# Shaping a minibinder for glutamyl-tRNA amidotransferase

A lone tyrosine is the only aromatic residue in an otherwise highly charged, largely helical site on bacterial glutamyl-tRNA amidotransferase. Facing it is a 74-residue minibinder that engages the site through two helices and their connecting loop. None of these binders has been made or assayed, so all structures and binding effects are predictions.

The target, possibly one domain of the full protein: MALLDKIDADLKKAMLERDAVTRETLRMLKSELLTLDNPDEIAVLSRAVKSRRDSVQSYIEGGRQDLADKELAEIEVIERYLPKQLSEDEARAAIADIIEELGLSSKKELGRVMKEVRERYPGQIDGKLASTIAAELLG

The starting binder: SYAEDLADARKQIIELHAAARERMRQFLQENEPENGGLSPEELDRRHLPFAKQERKQFRQQARDVIAEFERKNP

Predicted starting complex, target first:
Amino acid sequence: MALLDKIDADLKKAMLERDAVTRETLRMLKSELLTLDNPDEIAVLSRAVKSRRDSVQSYIEGGRQDLADKELAEIEVIERYLPKQLSEDEARAAIADIIEELGLSSKKELGRVMKEVRERYPGQIDGKLASTIAAELLG
Amino acid sequence: SYAEDLADARKQIIELHAAARERMRQFLQENEPENGGLSPEELDRRHLPFAKQERKQFRQQARDVIAEFERKNP
């Protein structure tokens, strides 16, 4: 509810400012949100970011920074609506705290750590980064 | 060679993905309400099915590229 209202307001602003990238990105998000009864808004935004980050990595590996830059610009728009993202250092500290709180010491317990990360930091830590940090700290 | 065929397949998949992404952006550009395009409600209704079709087409095209690579390099 409140997210769609903010997106609509920002769409009007983007149209007035002729900010094509913002306008187009927000229409993509709006259409995805409208297809769901009671959407998990953080999940929708996080998938949109993840999809674009996967494309960025592929484009960079293929020597196509120009294509990667287009995706990065859209990510920047989407991230305006996500909770504040943790830096790698912040993510490492957060995950270390979870491991200590739960008393975990084995890589066999990676799934428990990842579940807690998703519950405490929804949409705030890249999943691959989080799993890499957790595996490193549990070993 | 295997390495040349792999590089070719990866390049093809990148170009297919980029083309699909560009068609999704172009759909929004061509149908902007202020340009005499679709109403805002109609644009919202039509965009997601269009995007889903583009993603479905890309996934099939990528599978076809991978299948051809595997046929050449069993």

Initially, the binder's first helix runs from target Y59, past E71 and E74, to E24. Its second helix lies along target R27 to T35. Each candidate introduces mutations into the parent sequence, the best binder so far.

## Candidate 1: H17→F

H17→F is predicted to strengthen binding. On the first helix, histidine hydrogen-bonds to target Y59, whereas phenylalanine, which has no polar ring atoms, rests against target S51. The binder shifts: I14 moves from target Y59 to D54, R10 forms a salt bridge with that aspartate, and R21 gains a hydrogen bond to target S51 while losing its bridge to E74. The benefit may come from this reseating as much as from the ring itself. F17 enters the parent sequence.

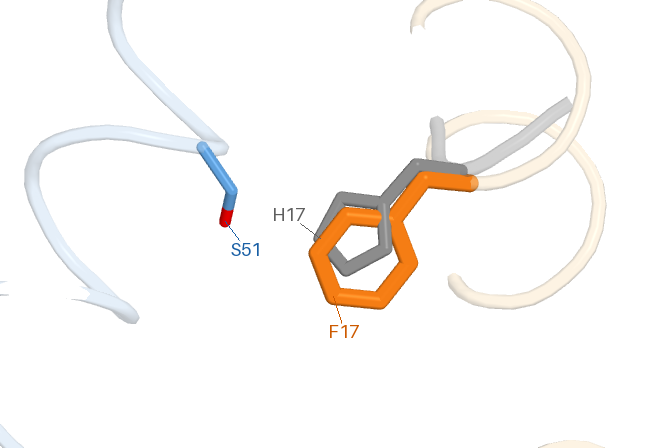
H17→F beside target S51, with the old binder overlaid on the new pose, the old side chain gray, the new one orange and the target's residues blue. Throughout, dashed lines are the polar contacts of just the one model drawn; some don't hold up in repeat predictions, and the text doesn't count them.

## Candidate 2: R21→Y

With R21→Y, predicted binding is far weaker. The arginine reaches from the first helix to hydrogen-bond with target S51 and S55 and pair with E71, despite the nearby positive charge of target R52. Tyrosine lacks both the charge and the branched donor group, a likely reason the binder can no longer be placed reliably. R21 stays.

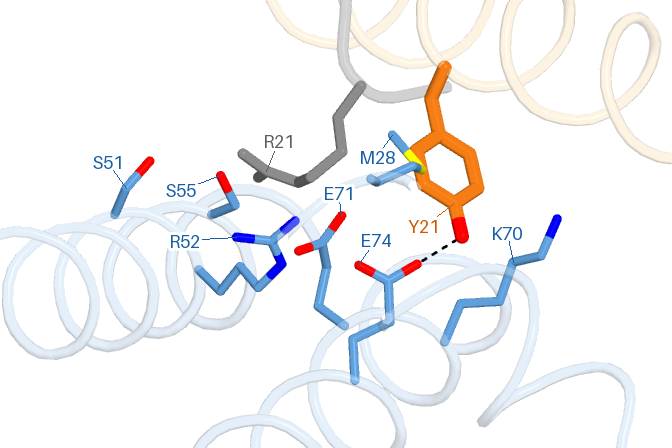
R21→Y among target M28, S51, R52, S55, K70, E71 and E74.

## Candidate 3: I14→Y/F17→Y

The predicted effect of I14→Y/F17→Y is strongly negative. In the parent sequence, I14 meets target D54 and F17 meets target S51, about one helical turn apart. The double mutant has no dependable binding arrangement. Two tyrosines may crowd this face, but neither can be blamed individually, and both are discarded.

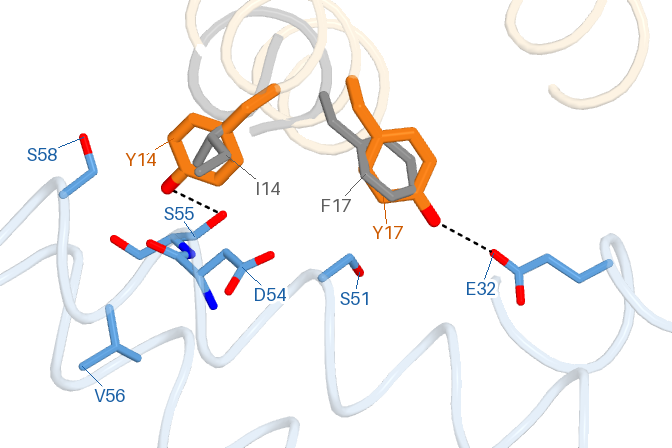
I14→Y/F17→Y with target E32, S51, D54, S55, V56 and S58.

## Candidate 4: D44→E/R55→F

The D44→E/R55→F variant is predicted to bind more tightly. On the second helix, E44 retains the aspartate's salt bridges to target R27 and K30, and its longer chain also lies against K30. F55 gives up the arginine's bridge to target E32 and instead packs against E32 and T35. Binder Q29 and H47 gain hydrogen bonds to target E24 and S31, respectively. Added packing plausibly helps, although the two contributions cannot be separated. Both mutations are carried forward.

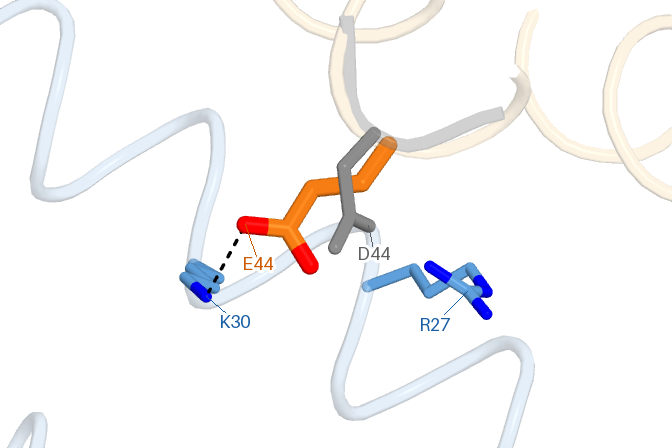
D44→E next to target R27 and K30.

## Candidate 5: I14→V/E34→D

Predicted binding is essentially unchanged by I14→V/E34→D. The smaller valine still reaches target D54. In the loop, D34 pairs with target R18, where the glutamate has no lasting partner, while binder E44 loses its bridge to target R27. These changes may offset each other or simply matter little. The parent sequence stands.

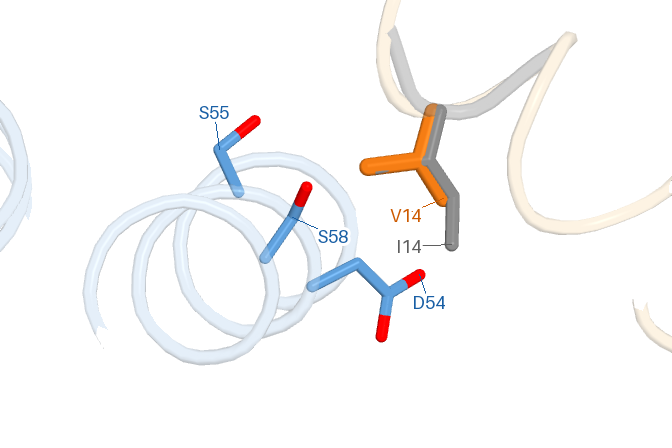
I14→V near target D54, S55 and S58.

## Candidate 6: I14→Q/Q29→H

I14→Q/Q29→H is predicted to weaken binding. Q14 maintains contact with target D54, but H29 only grazes target E24, to which the glutamine hydrogen-bonds. Other first-helix contacts rearrange: R21 and L28 pick up target M28, and E22 loses its salt bridge to target K70. The lost polar interactions could explain the decline, with either mutation responsible. Neither is kept.

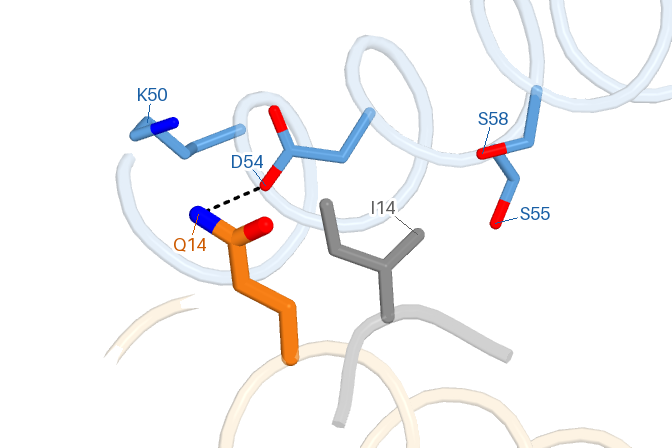
I14→Q with target K50, D54, S55 and S58.

## Candidate 7: A18→D/L28→F

For A18→D/L28→F, predicted binding is greatly reduced. Binder A18 sits just within reach of target S55 and Y59, and L28 lies against target E24 and R27. A charge at the first position or a rigid ring at the second might fit poorly, but no trustworthy model of the complex emerges to tell them apart. Both mutations are dropped.

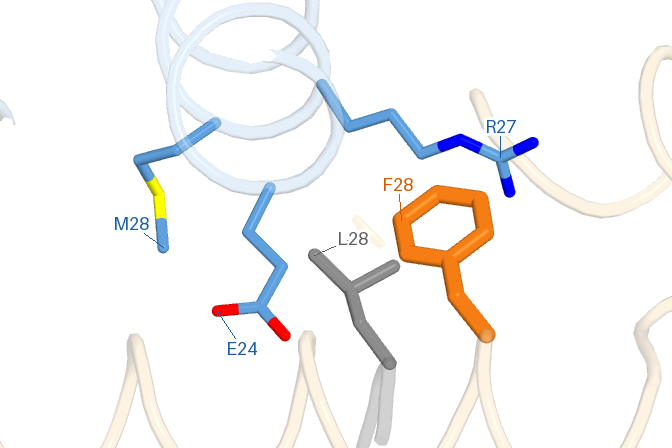
L28→F beside target E24, R27 and M28.

## Candidate 8: H47→N/F55→S

H47→N/F55→S has a negative predicted effect. Binder H47 contacts target M28 and hydrogen-bonds to S31, whereas asparagine merely brushes R27 and S31. Serine at binder position 55 loses the ring's hold on target E32 and T35. Both smaller side chains seem to leave the second helix less well supported, and the parent sequence is retained.

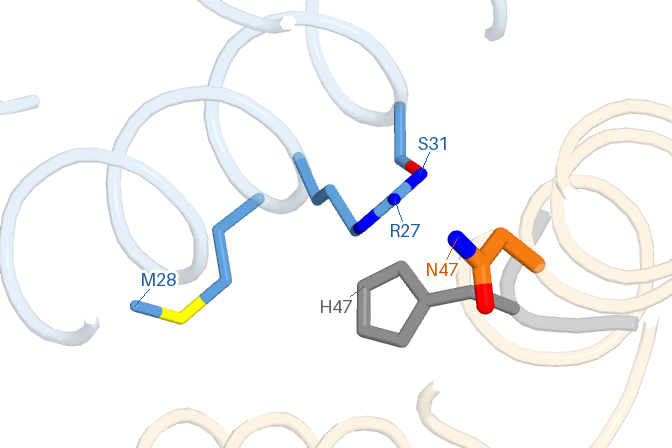
H47→N facing target R27, M28 and S31.

## Candidate 9: F17→H

Restoring histidine through F17→H makes predicted binding weaker. It scarcely reaches target S51, where phenylalanine packs, and does not recover the original hydrogen bond to target Y59. Binder E44 also loses its bridge to target R27 and its packing against K30. This reversal supports a preference for phenylalanine, which stays.

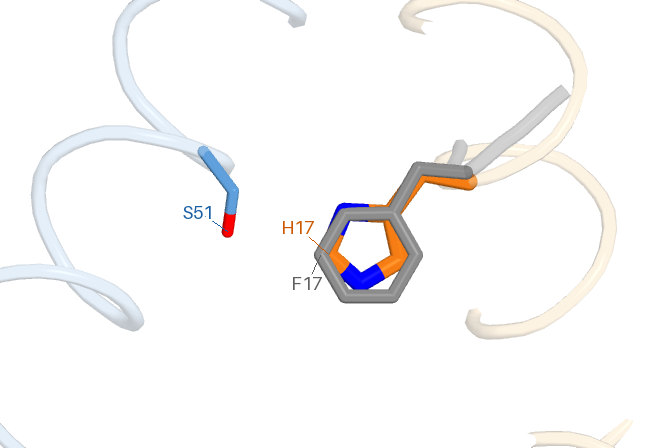
F17→H next to target S51.

## Candidate 10: L43→W

A binder carrying L43→W is predicted to bind more weakly. Tryptophan lies against target R27 just as leucine does, but binder Q29 parts from target E24 and binder P40 from target M15. The bulky indole may displace the loop end of the binder. L43 remains.

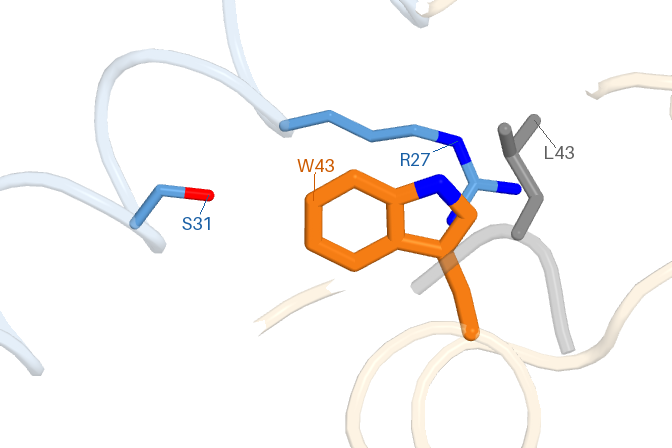
L43→W with target R27 and S31.

## Candidate 11: R21→E/P40→Y

R21→E/P40→Y is predicted to weaken binding severely. Glutamate puts a negative charge where arginine pairs with target E71, and tyrosine replaces the compact proline resting on target M15. The modelled complex is too uncertain to interpret. Repulsion may compound the loss of arginine's interactions, although Y40 could also contribute. Neither mutation is adopted.

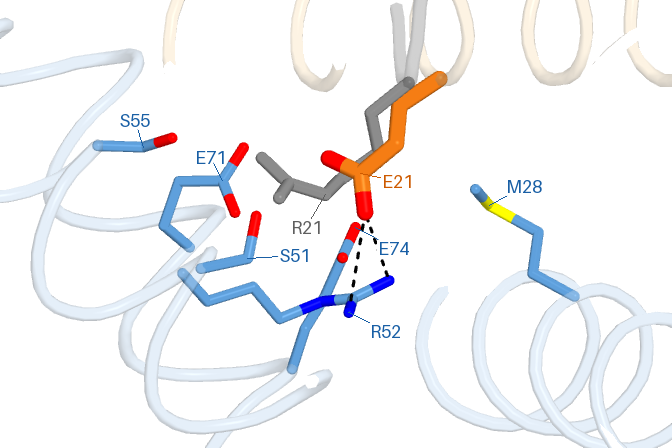
R21→E among target M28, S51, R52, S55, E71 and E74.

## Candidate 12: K52→R

The predicted effect of K52→R is roughly neutral. On the second helix, arginine preserves lysine's contact with target T35 and adds a hydrogen bond to the backbone of target L34, while binder E44 loses its bridge to target R27. An extra hydrogen bond thus need not bring a net gain. The parent sequence keeps K52.

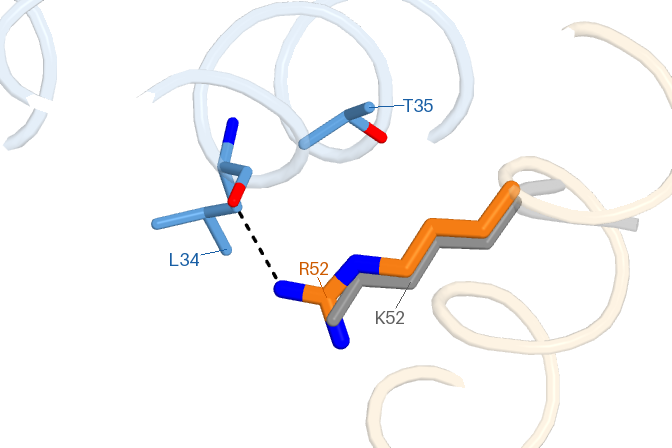
K52→R beside target L34 and T35.

## Candidate 13: P40→M

Predicted binding is reduced with P40→M. Proline, early in the second helix, touches target M15, whereas methionine reaches target L11 instead. Binder E32 also gains packing against target R23, so the contacts alone do not explain the decline. Proline's rigidity may help define the start of the helix, and it is retained.

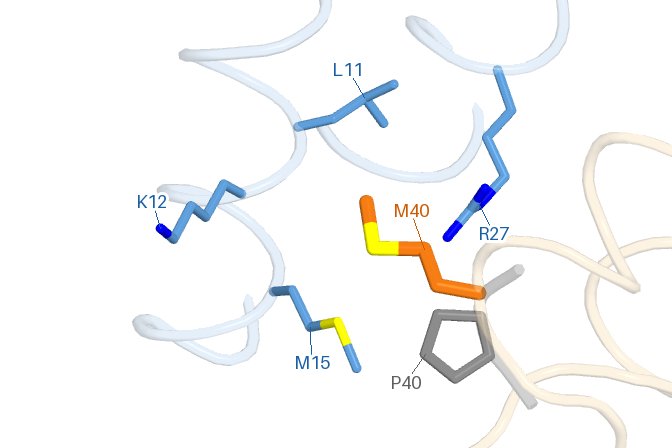
P40→M near target L11, K12, M15 and R27.

## Candidate 14: E32→D/H47→F

For E32→D/H47→F, the predicted effect is positive. In the loop, D32 behaves like the glutamate, pairing with target R23 while sitting near the like-charged E24. F47 gives up histidine's hydrogen bond but spreads across target R27, M28 and S31. Binder E34 comes against target R18, although R25 and E44 lose some target contacts. A nonpolar ring suits methionine and the aliphatic part of arginine, but a contribution from D32 cannot be excluded. Both join the parent sequence.

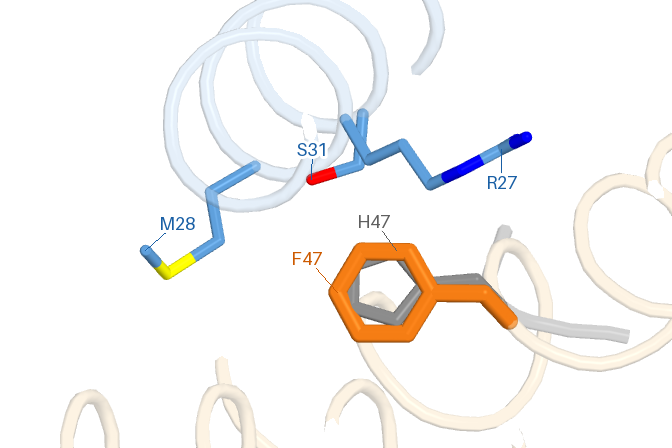
H47→F facing target R27, M28 and S31.

## Candidate 15: R21→Q/L28→H

The R21→Q/L28→H variant is predicted to bind far more weakly. Glutamine can form hydrogen bonds, but it is shorter than arginine and cannot make the salt bridge to target E71. Histidine brings a polar ring to where leucine meets target E24 and R27. No convincing placement is found, consistent with the other replacements of R21, though H28 may share responsibility. Both are rejected.

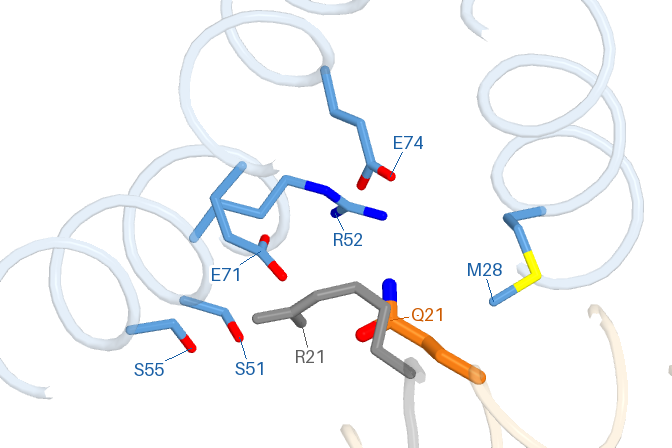
R21→Q among target M28, S51, R52, S55, E71 and E74.

## Candidate 16: L43→V

L43→V leaves predicted binding about the same. Valine takes over leucine's contact with target R27. The backbone of binder P40 gains a hydrogen bond to that arginine, while binder Q29 loses one to target E24. A smaller aliphatic side chain appears acceptable but offers no advantage, so L43 stays.

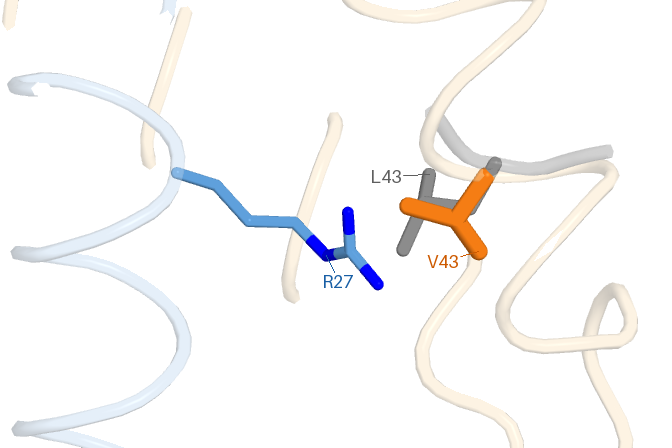
L43→V next to target R27.

## The resulting design

Candidate 14 is the best overall. It carries H17→F/E32→D/D44→E/H47→F/R55→F, and its predicted binding is far stronger than that of the starting binder, with a confidently modelled interface.

Its sequence: SYAEDLADARKQIIELFAAARERMRQFLQENDPENGGLSPEELERRFLPFAKQEFKQFRQQARDVIAEFERKNP

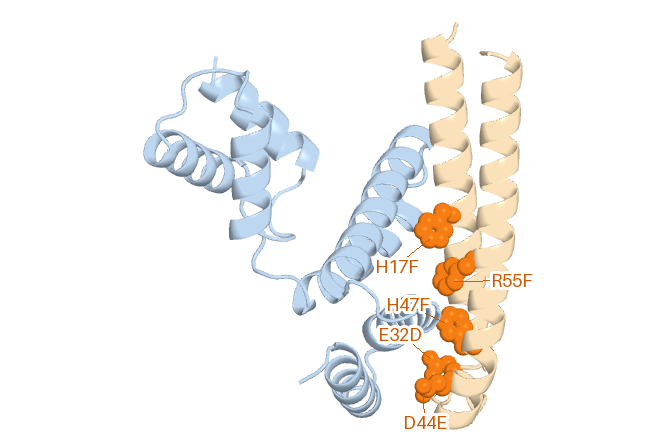
The final complex, with the target pale blue, the binder pale orange and the side chains that differ from the start as orange spheres.

## What the target wants from a binder

On the binder's first helix, the predictions favor arginine at position 21, linking target S51, S55 and E71. Every candidate lacking it fares far worse, although only tyrosine is tried alone. Complementary charges surround it in the model: binder R10 meets target D54, binder E22 meets target K70, and binder R25 meets target E71 and E74. Farther along, acidic binder residues 32, 34 and 44 pair with target R23, R18 and K30, respectively.

Although the site is polar, the predictions also favor phenylalanine at binder positions 17, 47 and 55, lying against target S51, the M28 patch, and E32 and T35. The evidence is direct for position 17 and comes from paired mutations for the others. Modest aliphatic side chains suit binder positions 14 and 43, and proline suits 40. Binder A18, L28 and Q29 are prudent to keep, though none is varied alone.

The predictions argue against replacing binder R21 or placing tryptophan at 43 or methionine at 40. Less certainly, they disfavor tyrosines together at 14 and 17 and small polar residues together at 47 and 55.